Researcher: This site on a Fis family transcriptional regulator from Burkholderiaceae mixes greasy helical surfaces with acidic and basic side chains. How does a small helical binder cover the former while satisfying the latter?

The target is MSRKPFGATQARRAKALFLPMPRADADRVILQHRTALEAVRAGYADAGLARRLFTTILLTRYLTEEGHGLLDLGLLDEAEQMLSTALDNGEDRGDWNFPPALIDLLSRIVNEHDRQLRETRLQAIVRASERLDRLIGSNKRERPDTPGTES

The starting minibinder is RLLKLVRKAADSDGGDDTIIYIIMRFYDRLLNNKDADFRKIFRKYREERREKKKSKSSKKKKKKKKKK

Here is the predicted structure of the unmutated complex.
């Protein structure tokens, strides 16, 4: 057996990266976003649902910043601010009632992300996902106060 | 890191289904993340934006004139 793929001469293109995700996958993931919003609308908001909706906003923003969005970034800023306040109210006071204005903004963002999932080539989703992963990860690991960890 | 895994799948003749699986698993993991402290993240985010707006404000933007 020999290993000479010489990866520099890639003979095959990943067509999936240049097309939107398959419809079944888009349906599955958007349902998670919409279910979170409906639970909030029905009065069942909690920290986990707020986290999921922040993920929705941030993925929508990153795709929009790359030219794949129809919503104004100021609208996304407003939703982030209002959801941050709602999370604080819930965590600090147990008041998980999201204002109707926030629910309206979130609905518009979920609808935009639905469109993004169906129309945006998968490679852009990859970049947005990596960007979000870096944001989340850098709040947990890169601190110098990690005791004695070096590898 | 996700891009590296996707590239390896593309090189290995695993096909588009493997690439899609890797990406969707990663996306699902983000959606179900329980480790993120979004209160802290958004405080950082807003502080960065507030500092940029402060910088613009202290540059004396006196365009309080209405549009003609």
């Amino acid at each position: 057996m020999s290993r000479k793929p010489f990866g520099a001469t890639q003979a095959r293109r990943a067509k999936a990266l240049f097309l939107p995700m398959p419809r079944a996958d888009a349906d599955r993931v958007i349902l998670q976003h919409r279910t979170a919003l409906e639970a909030v609308r029905a009065g069942y908001a909690d920290a986990g649902l707020a986290r999921r909706l922040f993920t929705t906003i941030l993925l929508t923003r990153y795709l929009t910043e790359e030219g794949h969005g129809l919503l104004d970034l100021g609208l996304l800023d407003e939703a982030e601010q209002m959801l941050s306040t709602a999370l604080d109210n819930g965590e600090d006071r147990g008041d998980w009632n999201f204002p109707p204005a926030l629910i309206d903004l979130l609905s518009r963002i979920v609808n935009e992300h639905d469109r993004q999932l169906r129309e945006t080539r998968l490679q852009a989703i990859v970049r947005a996902s990596e960007r979000l992963d870096r944001l989340i990860g850098s709040n947990k690991r890169e601190r110098p106060d990690t005791p004695g960890t070096e590898s | 890191r996700l891009l590296k895994l996707v590239r390896k799948a593309a090189d290995s003749d695993g096909g588009d289904d493997t690439i899609i699986y890797i990406i969707m698993r990663f996306y699902d993991r983000l959606l179900n993340n329980k480790d993120a402290d979004f209160r802290k993240i958004f405080r950082k985010y807003r502080e960065e934006r507030r500092e940029k707006k402060k910088s613009k404000s202290s540059k004396k933007k006196k365009k309080k004139k209405k549009k003609k």

Modeller: It lays its second helix across target Val29, Leu59, Ile125 and Leu132, while its first meets target Val126 and Glu130 and its third runs past target Phe54 and Leu58. All the structures and effects here are computed predictions about the interface, not measurements.

Researcher: What happens with glycine in place of the binder's Asp13, valine in place of Ile41 and histidine in place of Tyr45?

Modeller: That design is expected to be a stronger binder, and it becomes the best design so far. His45 keeps the tyrosine's contact with target Leu58 and adds a hydrogen bond to Glu80. Val41 picks up target Ile136, while Gly13 gives up a salt bridge to target Arg12. A ring that both packs and bonds plausibly suits this mixed patch, though the three mutations share the credit.

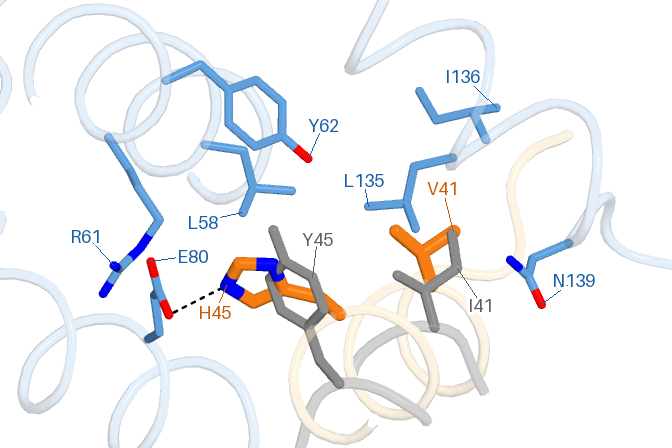
Histidine in place of Tyr45 and valine in place of Ile41 near target Leu58, Glu80 and Ile136, with old side chains gray, new ones orange and target residues blue. Only one of the repeated predictions is pictured each time, with dashes for its possible hydrogen bonds; the text goes by what most predictions agree on, which may be fewer bonds.

Researcher: Building on that, what about lysine in place of Arg1, alanine in place of Val6 and proline in place of Phe38?

Modeller: A weaker binder is expected, so these are dropped. Lys1 loses the salt bridge to target Asp133, and Ala6 no longer reaches Leu17. Pro38 still meets target Arg51 and Phe54 but trades Ile136 for Leu87, and may cover this patch less well than an aromatic ring.

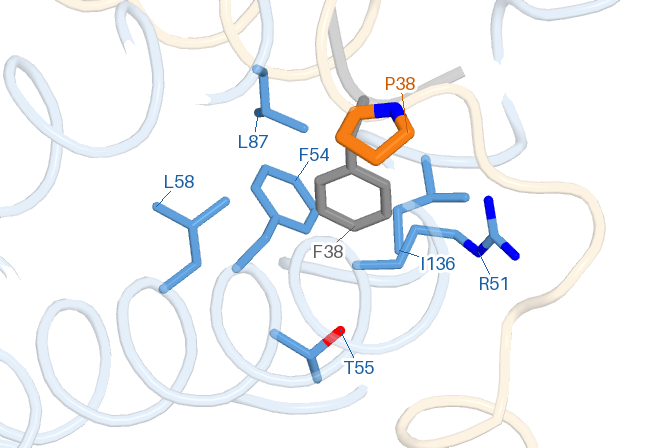
Proline in place of Phe38, with target Arg51, Phe54, Leu87 and Ile136.

Researcher: Take tyrosine in place of Arg1, leucine in place of Asp16, tyrosine in place of Met24 and asparagine in place of Lys40.

Modeller: It is expected to be a much weaker binder, with no reliable placement on the target. Asp16 had bonded to the backbone of target Ala16, which leucine's side chain cannot do. Flexible Met24 had fitted against target Met21, Asp25 and Val29, where a ring might not, but the cause is uncertain.

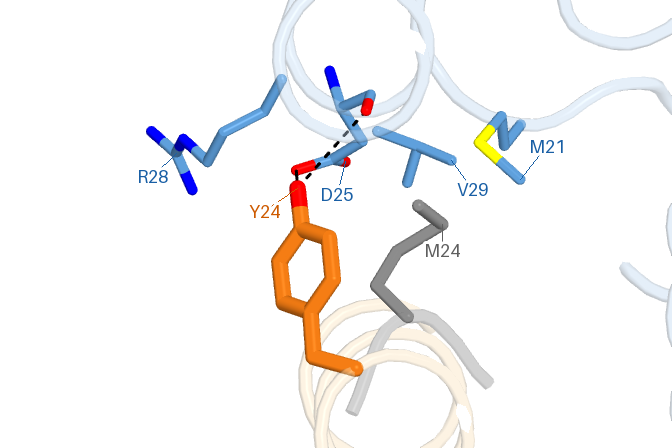
Tyrosine in place of Met24, with target Met21, Asp25 and Val29.

Researcher: And glutamate in place of Asp28, isoleucine in place of Arg39 and histidine in place of Arg49?

Modeller: Expect a weaker binder. Ile39 forfeits salt bridges to target Asp88 and Asp92, and His49 turns a salt bridge with target Asp77 into a hydrogen bond. Glu28 still pairs with target Arg28 but loses its bond to Gln32. The third helix probably needs positive charge against those acids.

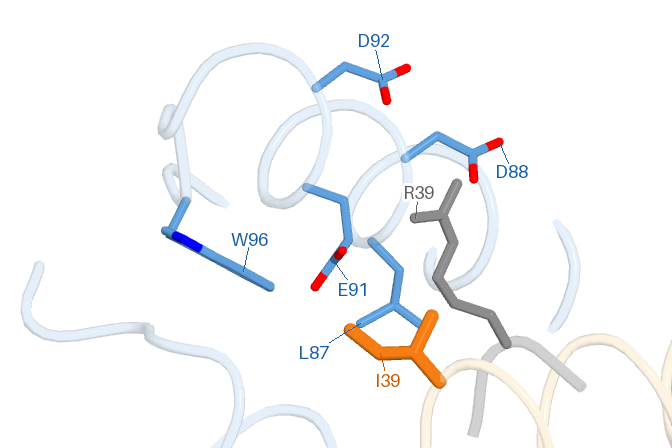
Isoleucine in place of Arg39, with target Asp88, Glu91 and Asp92.

Researcher: How about serine in place of Asp37, leucine in place of Phe38, phenylalanine in place of Lys44 and lysine in place of Arg49?

Modeller: This design is also expected to bind more weakly. Leu38 slips away from target Phe54 and Ile136, and Phe44 leaves target Leu135 for residues further along. Lys49 pairs with both target Asp77 and Glu80, which apparently does not make up for the altered packing.

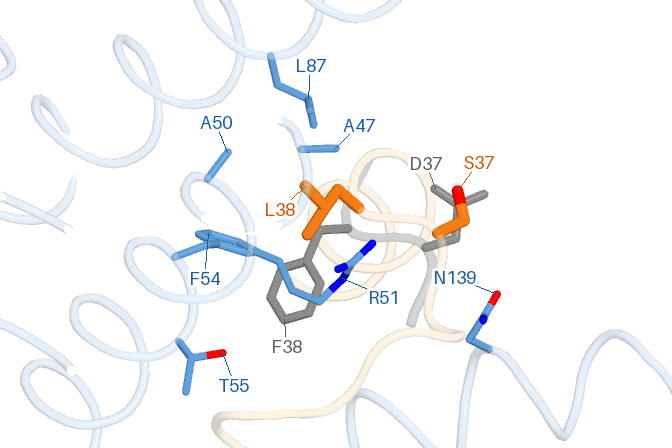
Leucine in place of Phe38 and serine in place of Asp37, with target Arg51, Phe54, Leu87 and Asn139.

Researcher: Suppose we put methionine in place of Ala10, valine in place of Ile20, aspartate in place of Met24 and alanine in place of Asn32.

Modeller: A far weaker binder is expected, and its position on the target is doubtful. Asp24 would bring a charge beside target Asp25 and greasy Met21 and Val29. Ala32 could not keep asparagine's hydrogen bond to target Arg52. Either might contribute.

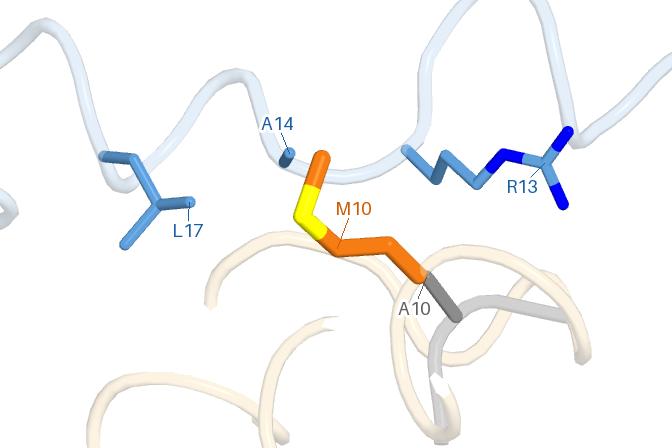
Methionine in place of Ala10, laid onto the earlier design's pose, with target Arg13, Ala14 and Leu17.

Researcher: What of glutamine in place of Lys34, isoleucine in place of Phe38, threonine in place of Phe42 and glutamate in place of His45?

Modeller: The expected result is a much weaker binder. Thr42 loses target Phe54, Glu80 and Ser84, touching Leu58 instead, and Ile38 loses target Arg51. Glu45 gives up the bond to target Glu80, a fellow acid. Stripping these rings from the third helix likely spoils its fit.

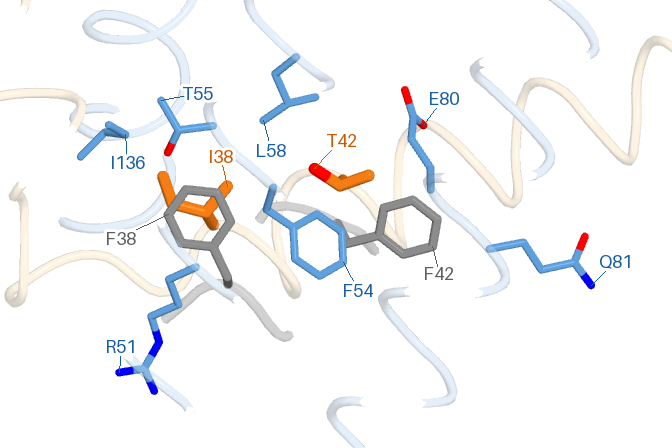
Isoleucine in place of Phe38 and threonine in place of Phe42, with target Arg51, Phe54, Leu58 and Glu80.

Researcher: Consider tryptophan in place of Val6, arginine in place of Leu30 and isoleucine in place of Val41.

Modeller: That is expected to be a far weaker binder, and no trustworthy complex emerges. Ile41 merely restores the starting residue, so the others are likelier causes. Arginine would put a charge where Leu30 rested on target Leu132, and tryptophan may crowd target Leu17.

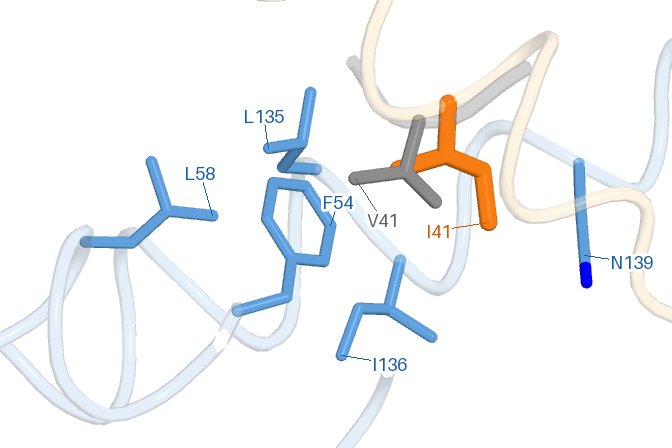
Isoleucine in place of Val41, with target Leu135, Ile136 and Asn139.

Researcher: With phenylalanine in place of Leu30, alanine in place of Leu31 and serine in place of Lys44?

Modeller: Binding is expected to be much weaker. Phe30 touches more of the target, adding Thr55, Leu59 and Ile136, but Ala31 abandons target Gln32, His33 and Thr55. The binder's first helix also loses backbone bonds to target Glu130. Extra contacts need not mean a better fit.

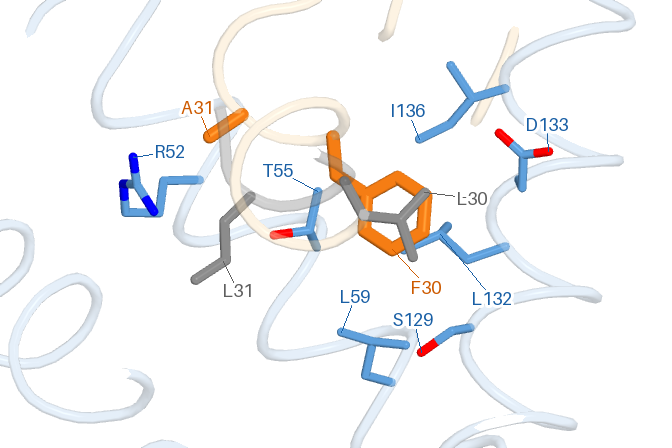
Phenylalanine in place of Leu30 and alanine in place of Leu31, with target Arg52, Thr55, Leu59 and Leu132.

Researcher: What about methionine in place of Leu30, serine in place of Lys34 and lysine in place of Arg39?

Modeller: Conservative as they look, these give what is expected to be a much weaker binder. Met30 gains target Leu59 but loses Asp133. Lys39 pairs with target Glu91 and Asp92, yet lets go of Leu87 and Asp88. Shape may matter here as well as greasiness and charge.

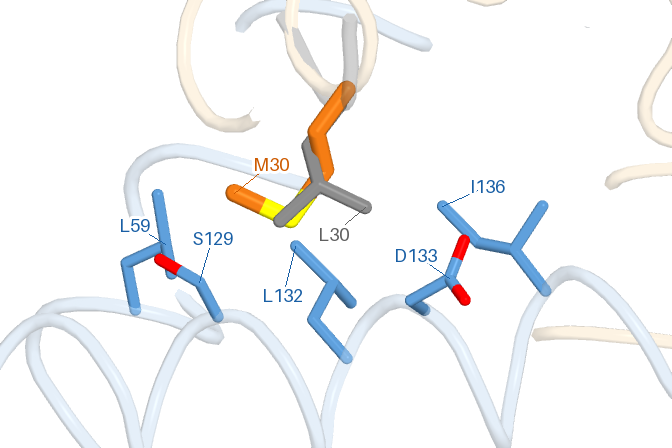
Methionine in place of Leu30, with target Leu59, Ser129, Leu132 and Asp133.

Researcher: Take glutamine in place of Arg1, glutamate in place of Ala10, glutamate in place of Asp37 and histidine in place of Phe42.

Modeller: The design is expected to be a weaker binder. Hydrogen bonds appear, including one from His42 to target Ser84, but His42 loses target Glu80 and Gln1 loses the salt bridge to Asp133. The larger, nonpolar phenylalanine may be the better neighbour for target Phe54.

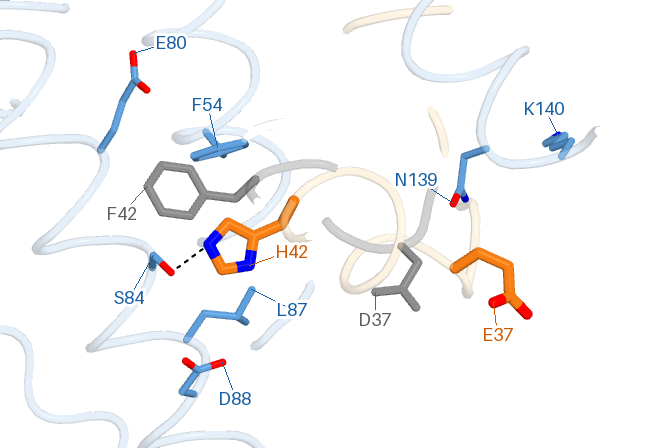
Histidine in place of Phe42 and glutamate in place of Asp37, with target Phe54, Glu80, Ser84 and Asn139.

Researcher: And threonine in place of Ile20, isoleucine in place of Phe38 and tyrosine in place of Arg49?

Modeller: Here too the expectation is a weaker binder. Thr20 loses target Ala16, and Ile38 shifts from target Ile136 to Leu87. Tyr49 removes a positive charge next to target Arg61, but also the salt bridge to Asp77, perhaps a poor trade.

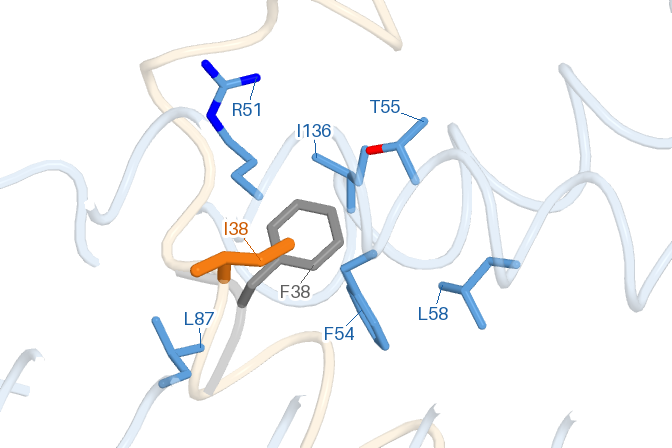
Isoleucine in place of Phe38, with target Arg51, Phe54, Leu87 and Ile136.

Researcher: What follows from lysine in place of Phe26, histidine in place of Tyr27, glutamine in place of Leu31 and tyrosine in place of Lys44?

Modeller: A far weaker binder is expected, with no dependable binding position. Tyr27 had nestled among target Val29, Leu59, Leu117 and Ile125 while bonding to His33 and His113. Histidine is probably too short for that, and polar residues at binder positions 26 and 31 would erode the packing further.

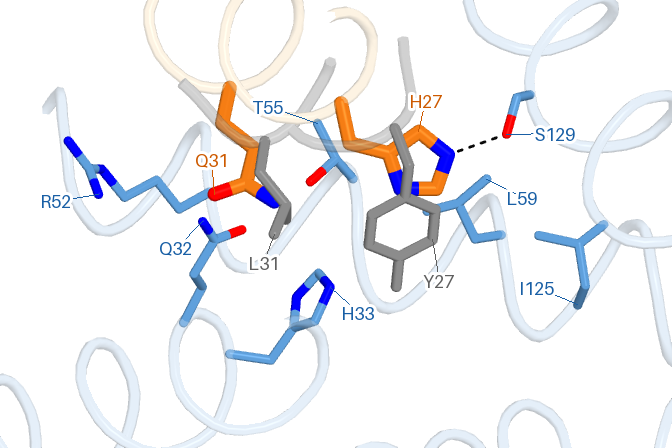
Histidine in place of Tyr27 and glutamine in place of Leu31, with target Gln32, His33, Leu59 and Ile125.

Researcher: How about threonine in place of Asp16, phenylalanine in place of Tyr27 and leucine in place of Phe42?

Modeller: It is expected to be a much weaker binder. Lacking the hydroxyl, Phe27 loses the bonds to target His33 and His113, along with contact to Leu59 and Leu117. That suggests the hydroxyl anchors the ring, although Thr16 also loses its bond to target Ala16 and Leu42 leaves Glu80.

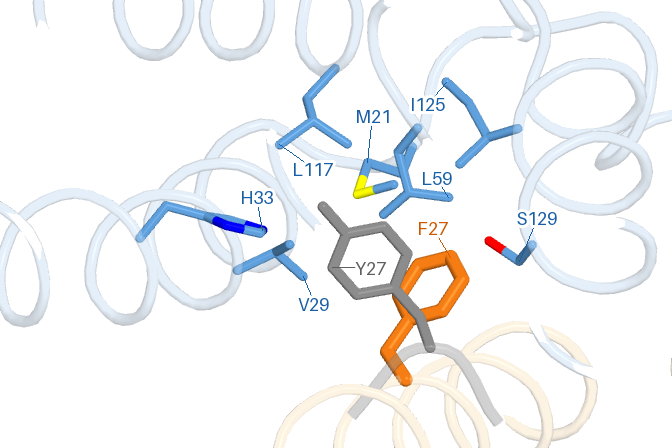
Phenylalanine in place of Tyr27, with target Val29, His33, Leu59 and Leu117.

Researcher: Suppose histidine in place of Asp28, serine in place of Leu31 and leucine in place of Lys34.

Modeller: Expect a much weaker binder. His28 keeps the bond to target Gln32 but loses the salt bridge to Arg28. Little Ser31 only grazes target His33, Arg52 and Thr55, probably leaving empty the space that leucine filled.

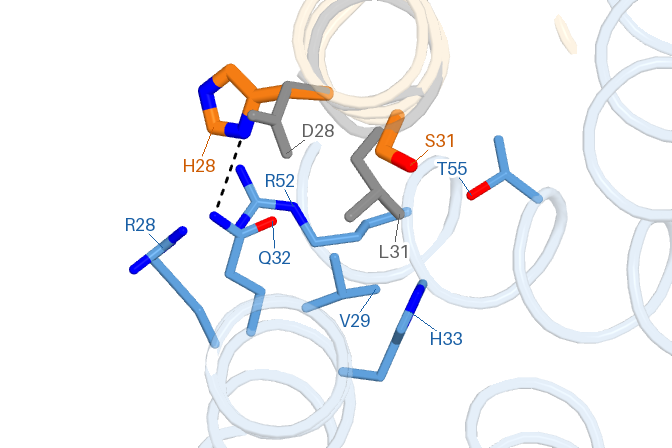
Serine in place of Leu31 and histidine in place of Asp28, with target Arg28, Gln32, His33 and Thr55.

Researcher: What about proline in place of Leu30, serine in place of Asn32 and leucine in place of Ala36?

Modeller: This design is expected to be a far weaker binder, and it cannot be placed with confidence. Proline lacks the backbone hydrogen a helix needs, so it may distort the stretch facing target Ser129 and Leu132. Leu36 might also crowd target Ile136.

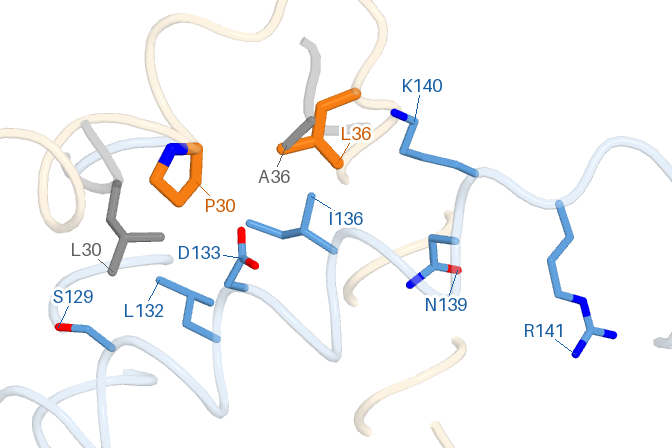
Proline in place of Leu30 and leucine in place of Ala36, with target Ser129, Leu132 and Ile136.

Researcher: And serine in place of Arg1, threonine in place of Leu3, glutamate in place of Gly14 and serine in place of Gly15?

Modeller: That is expected to be a stronger binder, and it takes over as the best design so far. Ser1 and Thr3 both hydrogen bond to target Glu130. Losing Arg1 costs the salt bridge to target Asp133 but removes a like charge near Arg134. Glu14 and Ser15 make no lasting contact, though replacing glycines may steady their loop. Which mutation matters most is unresolved.

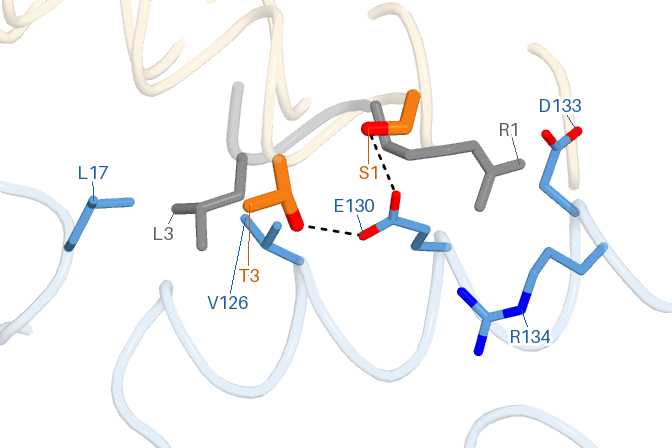
Threonine in place of Leu3 and serine in place of Arg1, with target Val126, Glu130, Asp133 and Arg134.

Researcher: From there, what about tyrosine in place of Phe26, asparagine in place of Asp35, serine in place of Ala36 and alanine in place of Asp37?

Modeller: A weaker binder is expected. Tyr26 keeps its packing and adds a hydrogen bond to target Asp133, and the three loop positions had little contact to lose. The contacts do not explain this result.

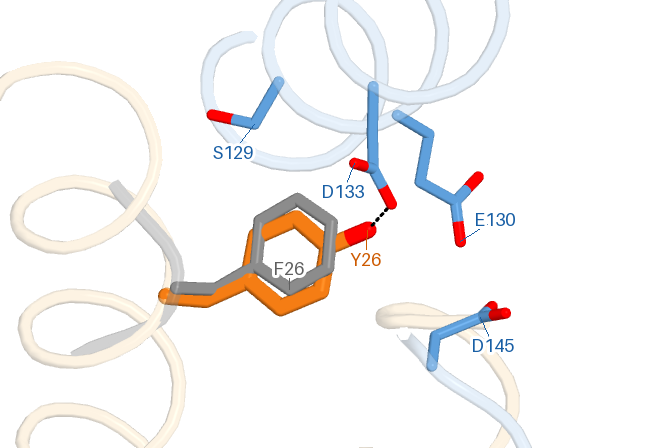
Tyrosine in place of Phe26, with target Ser129, Glu130 and Asp133.

Researcher: Take histidine in place of Asp16, methionine in place of Phe26, phenylalanine in place of Tyr27 and tyrosine in place of Arg49.

Modeller: The outcome is expected to be a much weaker binder. Phe27 again loses the bonds to target His33 and His113, and His16 loses the one to target Ala16. Met26 leaves target Asp133, and Tyr49 gives up salt bridges to Asp77 and Glu80. The combined loss of polar anchors is a likely cause.

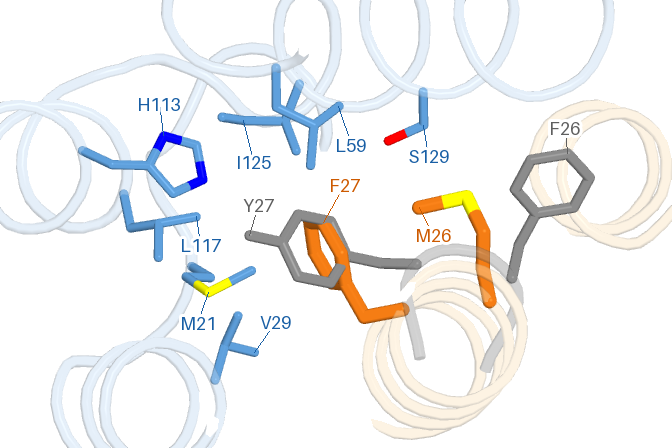
Phenylalanine in place of Tyr27 and methionine in place of Phe26, with target Val29, Leu59, His113 and Ser129.

Researcher: Which design is best overall?

Modeller: The one carrying Ser1, Thr3, Gly13, Glu14, Ser15, Val41 and His45. It is expected to be a much stronger binder than the start, with a confidently predicted interface.

Its sequence is SLTKLVRKAADSGESDDTIIYIIMRFYDRLLNNKDADFRKVFRKHREERREKKKSKSSKKKKKKKKKK

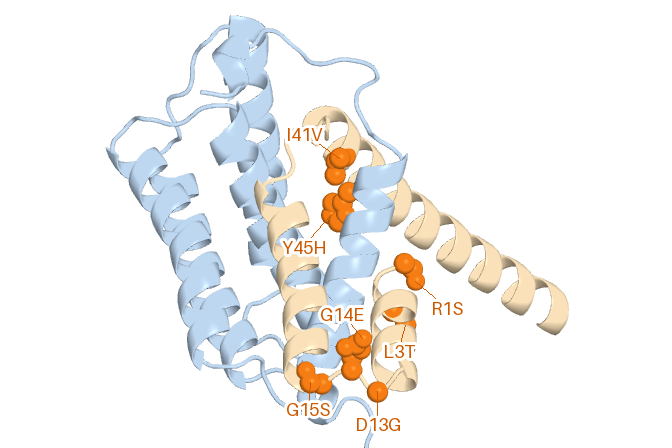
The whole final complex, with the target pale blue, the binder pale orange and side chains that differ from the start as orange spheres.

Researcher: So what does this target want from a binder?

Modeller: Mutations always come in groups here, so single positions are inferences. The predictions favor a second helix built around Tyr27, its ring in a greasy pocket and its hydroxyl reaching target His33 and His113, with Met24, Phe26, Leu30 and Leu31 packed alongside. Binder Asp16, Asp28 and Asn32 supply polar anchors.

On the third helix they favor aromatic Phe38 and Phe42 against target Phe54, compact Val41, His45 bonding to target Glu80, and Arg39 and Arg49 facing the target's acids. At the binder's N-terminus, they favor small hydroxyl side chains beside target Glu130.

They argue against removing Tyr27's hydroxyl, reshaping Leu30, shrinking Leu31 or the third helix's phenylalanines, putting charge or proline into the packed core, and trading a good fit for extra contacts.